Designing a minibinder against Bacillus subtilis YjdB

The target was the uncharacterized protein YjdB from Bacillus subtilis.

Target sequence: HEINSTPTEVKNISISPTHVIKIQDYNLPLKVGETYSVKNNSATRYWTDNQKVAEVDQNGLVTAKSKGKATITLFKGTAVFGKVYVTVY

Starting binder sequence: MTVREALKEVERLLDRMSNLSNNQKNLIKALLRDVAASRLSDSKVIAIFKEVYEVLKSFKASGEEGPSANTRLLEKILAIIKKYQ

Predicted structure:
């Protein structure tokens, strides 16, 4: 029943004693034209591997552009903080 | 060469690349600027920038595009940064 566009299952992750704290990666289903904020106060930057499918701005706002899959990567400094797997339908 | 000069060379190459989006270019620039502001020695920072330059030059020449190519490029850059820490 978790196919809705409600990615509320971001959970605390195991913390390495000397390394970056990460969020749990999650899936984000969106319809073409929908937007969703993946903003996290600890993240400094956002990157999309597939801008034709899903764009992301500097504030973490994802815009679904066309059907397909895109992965949004959240950064804290130079470290990967988490990933959001977008499926646009 | 200085850190500043090395950074400018990498940023100029990024600006000439057509197989990366503006989001991707800006993210890579931000990562390198974070490296330049880090506590790494200037020699390590310059080494990172030189290696990243060669990876970007090869990526530009390949003309590769798409999510797999973008992911591999980002992973190579992150691995270079991690190697010097």

All complexes described here were modeled, and the binding outcomes are predictions drawn from them, not measurements.

The first mutant carried Asn23Phe. Relative to the starting design, its predicted affinity was greatly lowered. Asn23, in the binder's second helix, had hydrogen-bonded to the backbone of target Tyr46 and Thr48, whereas the mutant could not be placed reliably. A bulky ring with no polar groups probably suited this exposed strand backbone poorly.

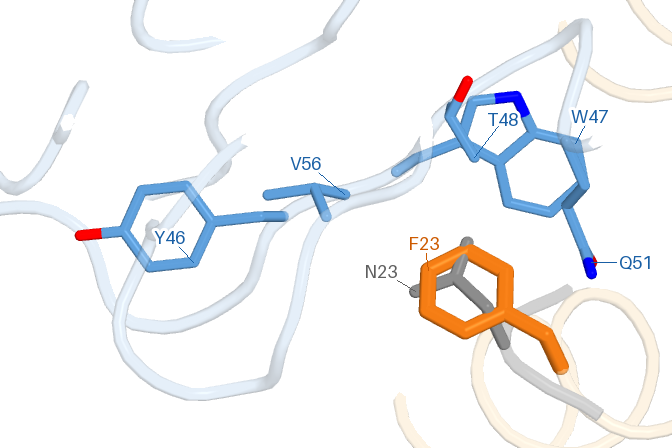
Asn23Phe near target Tyr46, Trp47, Thr48, Gln51 and Val56, with the old side chain gray, the new one orange and target residues blue. Each close-up shows one of several predicted models, with close polar atoms joined by dashes; the text goes by what most predictions agree on, which may be fewer bonds.

When Gly66Arg, Pro67Leu and Leu78Met were introduced, predicted binding weakened sharply. In the binder's fourth helix, Pro67 had rested against target Asp49 and Asn50, and Leu78 against target Phe75, while loop residue Gly66 only grazed target Asp49. No dependable complex emerged, and the loss could not be assigned to any one change.

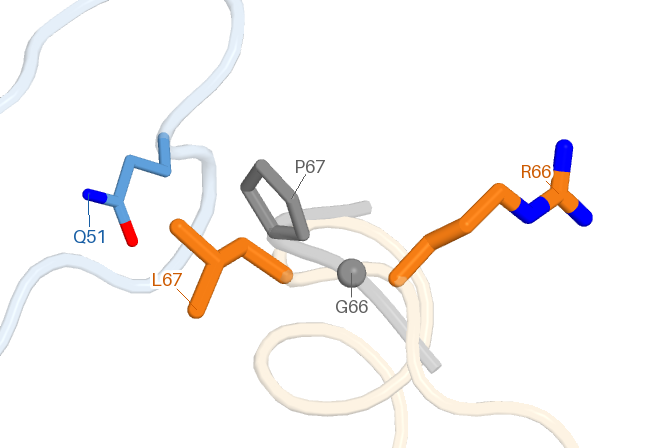
Pro67Leu and Gly66Arg near target Gln51, with the old binder laid onto the new pose.

With Asn26Thr, Ala30Asp and Leu31Ile, predicted affinity was much diminished versus the current lead, still the starting design. All three lay in the second helix, where Ala30 had touched target Arg45, Leu31 had covered target Phe75 and Thr78, and Asn26 had no lasting contact. The mutant's placement was too uncertain to explain the drop.

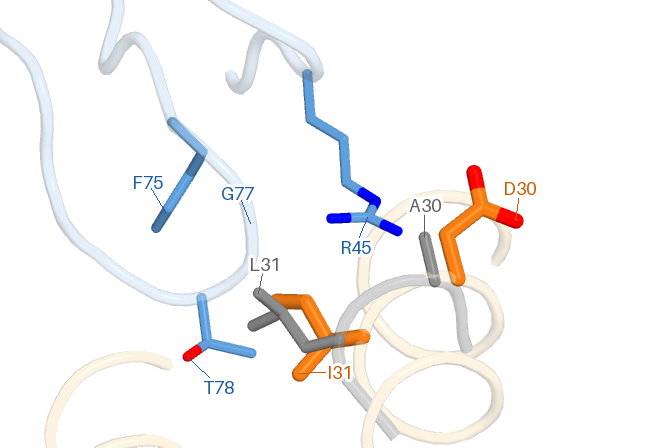
Leu31Ile and Ala30Asp with target Arg45, Phe75, Gly77 and Thr78.

Once Thr71Met was made, the modeled interaction was about as strong as in the current lead. This fourth-helix threonine had only brushed target Trp47 and Asp49, and the longer methionine settled against Asp49. Binder Asn23 lost its bonds to the target backbone and replaced binder Ser21 against target Gln51. Gains and losses may have canceled, and the change was not kept.

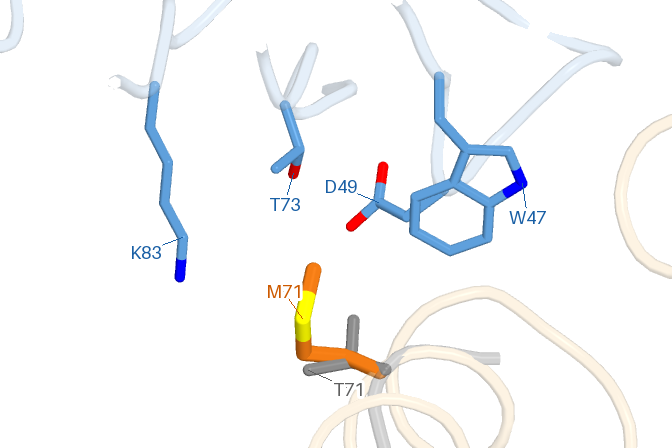
Thr71Met with target Trp47, Asp49, Thr73 and Lys83.

Predicted binding, given Leu20Val, Ala30Asp and Leu31Ile, stayed about level. Binder Asp30 formed a salt bridge with target Arg45, Ile31 kept the leucine's partners, and loop position 20 still had no steady contact. Hydrogen bonds shifted around binder Asn23 and Gln24, and the lead was unchanged. Since Ala30Asp and Leu31Ile were tolerated here, either Asn26Thr had probably contributed to the earlier collapse or Leu20Val was compensating.

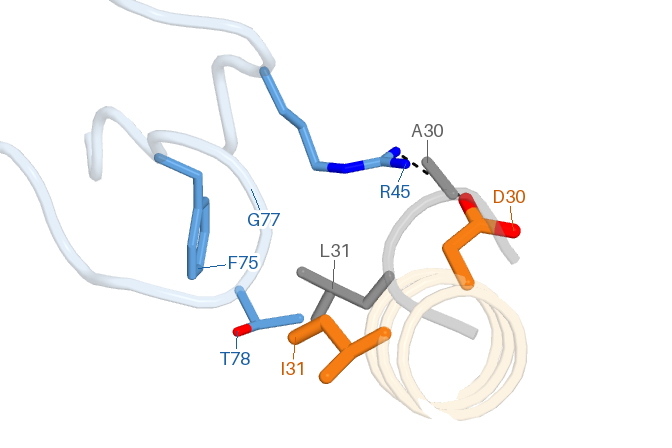
Leu31Ile and Ala30Asp beside target Arg45, Phe75, Gly77 and Thr78.

Gln24Ile, Leu31Trp and Pro67Tyr made predicted binding far weaker. Gln24, in the second helix, had lain against target Trp47 and hydrogen-bonded to the backbone of target Thr48. Isoleucine removed that polar group, and the two large aromatics may have crowded the interface, but without a trustworthy pose the cause remained open.

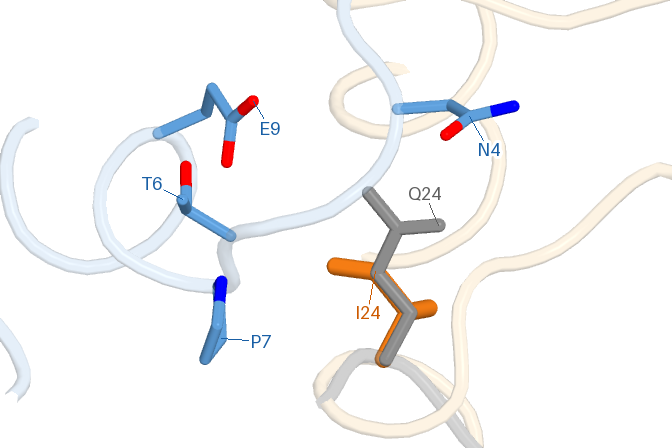
Gln24Ile with target Asn4, Thr6, Pro7 and Glu9, the old binder laid onto the new pose.

The next mutant carried Asn70Leu. Relative to the current lead, its computed affinity was lowered. Leucine preserved this fourth-helix position's packing against target Trp47 and Asp49 but could not reproduce asparagine's hydrogen bond to the Asp49 backbone. Binder Asn23 also lost its bonds to the target backbone, touching target Val56 and Asp57 instead. The Asp49 loop appeared to favor a polar partner here.

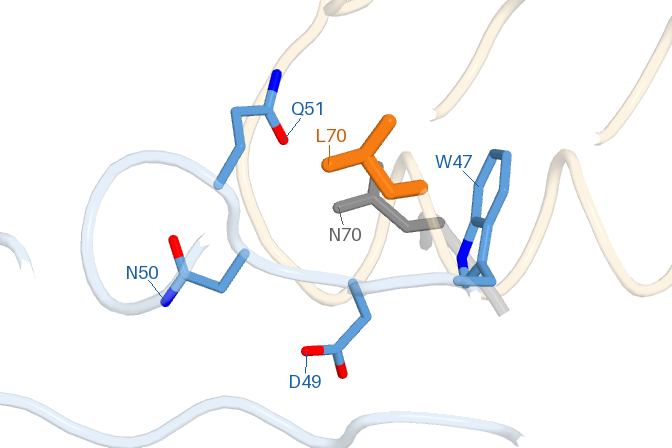
Asn70Leu with target Trp47, Asp49, Asn50 and Gln51.

When Gln24Arg was introduced, predicted binding weakened. Glutamine's contacts with target Trp47 and Thr48 gave way to a complex that could not be modeled with confidence. The longer, charged arginine may have fitted poorly, despite the acidic target Asp49 nearby.

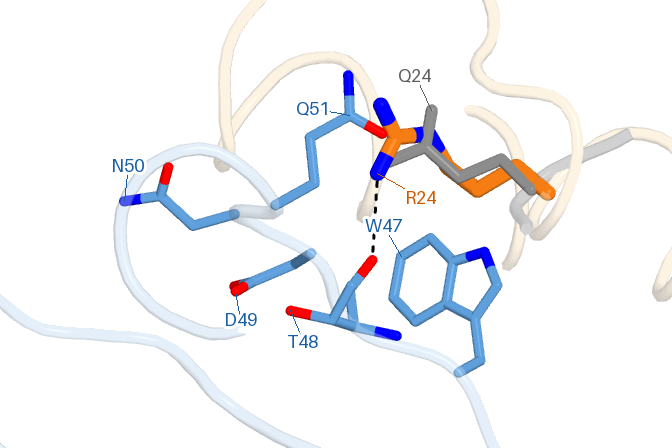
Gln24Arg with target Trp47, Thr48, Asp49, Asn50 and Gln51.

With Ala30Trp, predicted affinity improved over the starting design, and this mutant became the current lead. Binder position 30 met target Arg45 both before and after. The broad indole ring plausibly covered more of the arginine than a methyl group could, and aromatic faces generally pair well with positive charges.

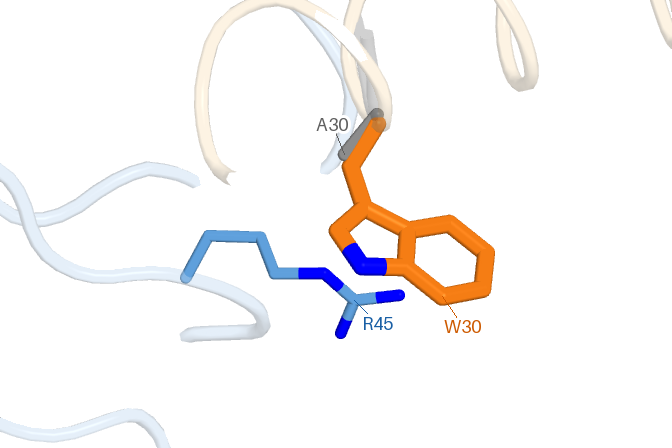
Ala30Trp with target Arg45.

Once Gln24His was made in that lead, the modeled interaction was strengthened, and the change was carried forward. Histidine stayed against target Trp47 but gave up glutamine's hydrogen bonds to target Gln51 and the Thr48 backbone. Meanwhile, binder Asn23 gained a hydrogen bond to target Trp47 and packing against it and Gln51, although some other contacts lapsed. Ring-to-ring packing or this rearrangement might explain the gain; the bond from position 24 to Thr48 seemed dispensable.

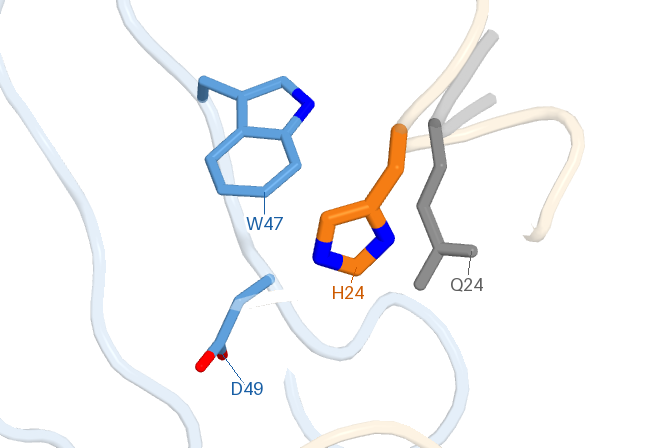
Gln24His with target Trp47 and Asp49, the old binder laid onto the new pose.

Predicted binding, given Asn23Thr, Leu31Asn and Thr71Arg, dropped slightly, and the lead stood. The binder took a different pose. Position 23 left target Trp47, Thr48 and Gln51 for Glu34 and Tyr36, and position 31 left target Phe75 and Thr78 for Tyr26 and Asn27. Binder Arg71 bonded to the backbone of target Ser37 and Lys39. The small difference therefore said little about how the original site would tolerate these changes.

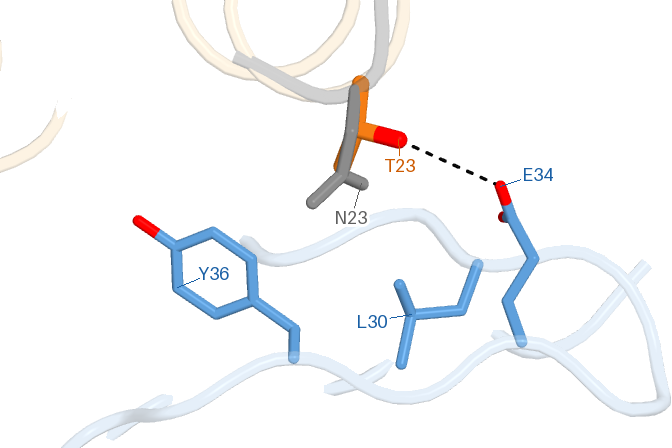
Asn23Thr with target Leu30, Glu34 and Tyr36, the old binder laid onto the new pose.

His24Gln, Trp30Gly and Lys60Arg made predicted binding stronger, giving a new lead. The restored Gln24 again bonded to the target Thr48 backbone, and binder Asn23 traded its contacts with target Trp47 for bonds to the backbone of target Tyr46 and Val56. Where tryptophan had leaned on target Arg45, the backbone of Gly30 now hydrogen-bonded to it, perhaps because removing the side chain let the arginine approach. Position 60, in the third helix, had no steady target contact either way. No single change could be credited.

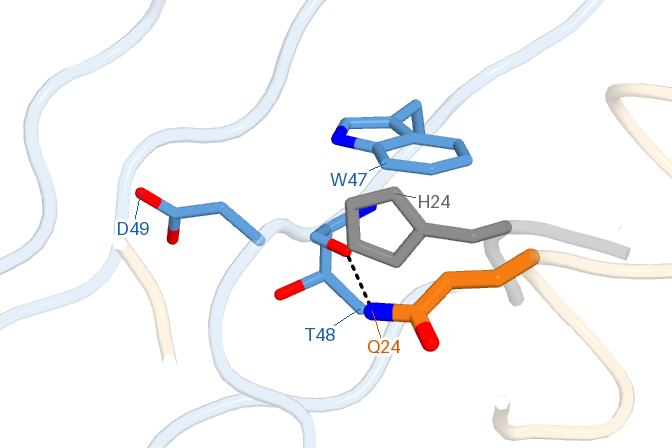
His24Gln with target Trp47, Thr48 and Asp49, the old binder laid onto the new pose.

Another mutant combined Gln24Asn, Glu65Trp and Pro67Thr. Relative to the current lead, its predicted affinity was lowered. The shorter Asn24 hydrogen-bonded to target Trp47 instead of packing against it and reaching the Thr48 backbone. Binder Thr67 kept target Asp49 but lost Asn50, and loop position 65 remained without a stable partner. Binder Asn23 also lost its bonds to target Tyr46 and Val56, suggesting that the changes together loosened the fit.

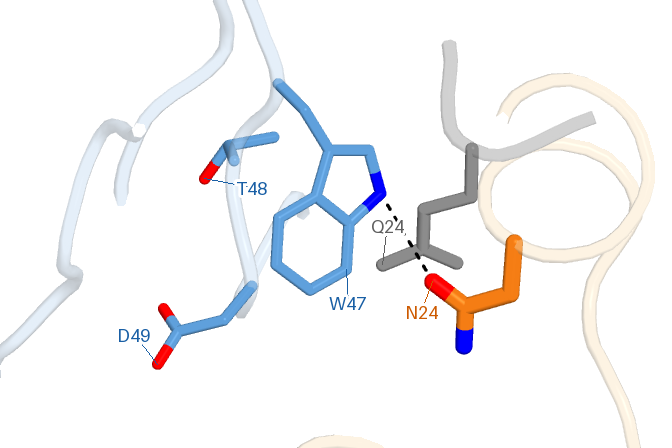
Gln24Asn with target Trp47, Thr48 and Asp49.

When Leu27Asn was introduced, predicted binding stayed about the same. This second-helix leucine had spanned target Arg45, Trp47 and Phe75. Asparagine lost Phe75 but added a hydrogen bond to the target Tyr46 backbone, while binder Asp34 came against target Gly77. The new contacts may have offset the lost hydrophobic one, and the lead kept leucine.

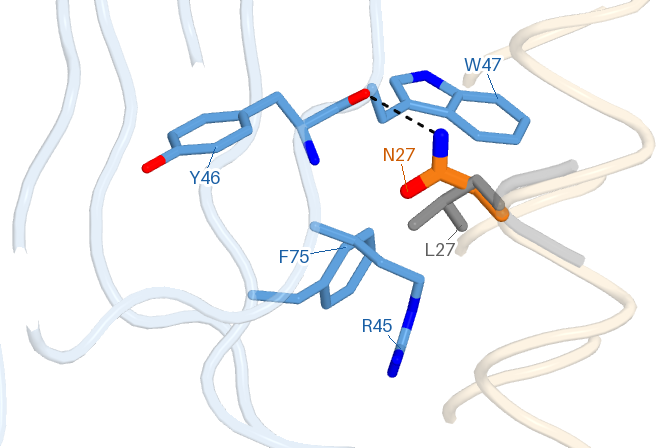
Leu27Asn with target Arg45, Tyr46, Trp47 and Phe75.

With Tyr53Arg, the current lead's predicted affinity was roughly retained. Neither side chain at this third-helix position engaged the target steadily, which probably explained the indifference. Contacts shifted at binder Asn23, Gln24 and Pro67 without evident net effect, and the change was not adopted.

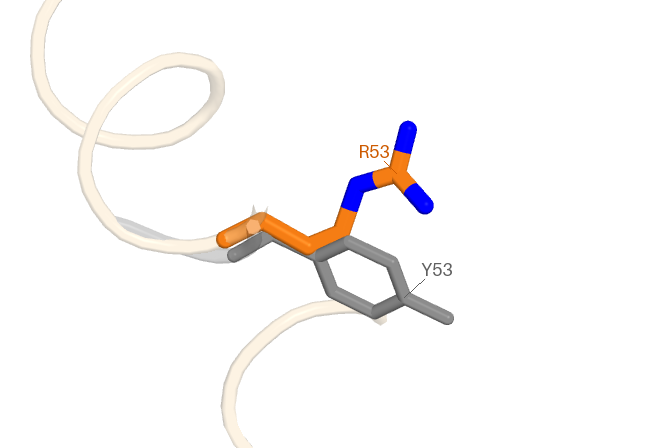
Tyr53Arg, with no target residue close enough to be drawn.

The best design overall came from the His24Gln, Trp30Gly and Lys60Arg mutant. It differed from the start only by Ala30Gly and Lys60Arg, yet was predicted to bind far better, with a confidently modeled interface.

Final binder sequence: MTVREALKEVERLLDRMSNLSNNQKNLIKGLLRDVAASRLSDSKVIAIFKEVYEVLKSFRASGEEGPSANTRLLEKILAIIKKYQ

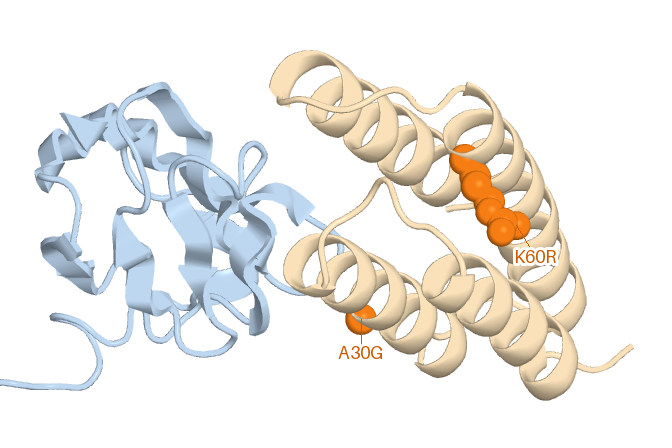
The whole final complex, with the target pale blue, the binder pale orange and side chains that differ from the start as orange spheres.

Overall, the predictions favored a binder whose second and fourth helices covered target Trp47 and Phe75 with aliphatic side chains. Binder Leu27, Ile28 and Leu74 met Trp47; binder Leu27, Leu31, Leu74 and Leu78 surrounded Phe75; and binder Leu31 and Ile81 reached target Thr78. Position 27 also accepted an asparagine that bonded to the target backbone.

Beside that patch, the predictions favored neutral polar side chains able to pair with the target's backbone: binder Asn23 with target Tyr46, Thr48 and Val56, binder Gln24 with Thr48, and binder Asn70 with Asp49. Histidine also served at position 24 alongside Trp30, and like glutamine it packed against target Trp47. Binder Ser21 and Pro67 rested on the target loop from Asp49 to Gln51. Target Arg45 accepted varied partners at position 30, and in the best design it met the backbone of binder Gly30 and formed a salt bridge with binder Asp34.

The predictions argued against phenylalanine at binder position 23, arginine at 24 and leucine at 70. Every mutant that replaced Pro67 also fared worse, though always in company with other changes.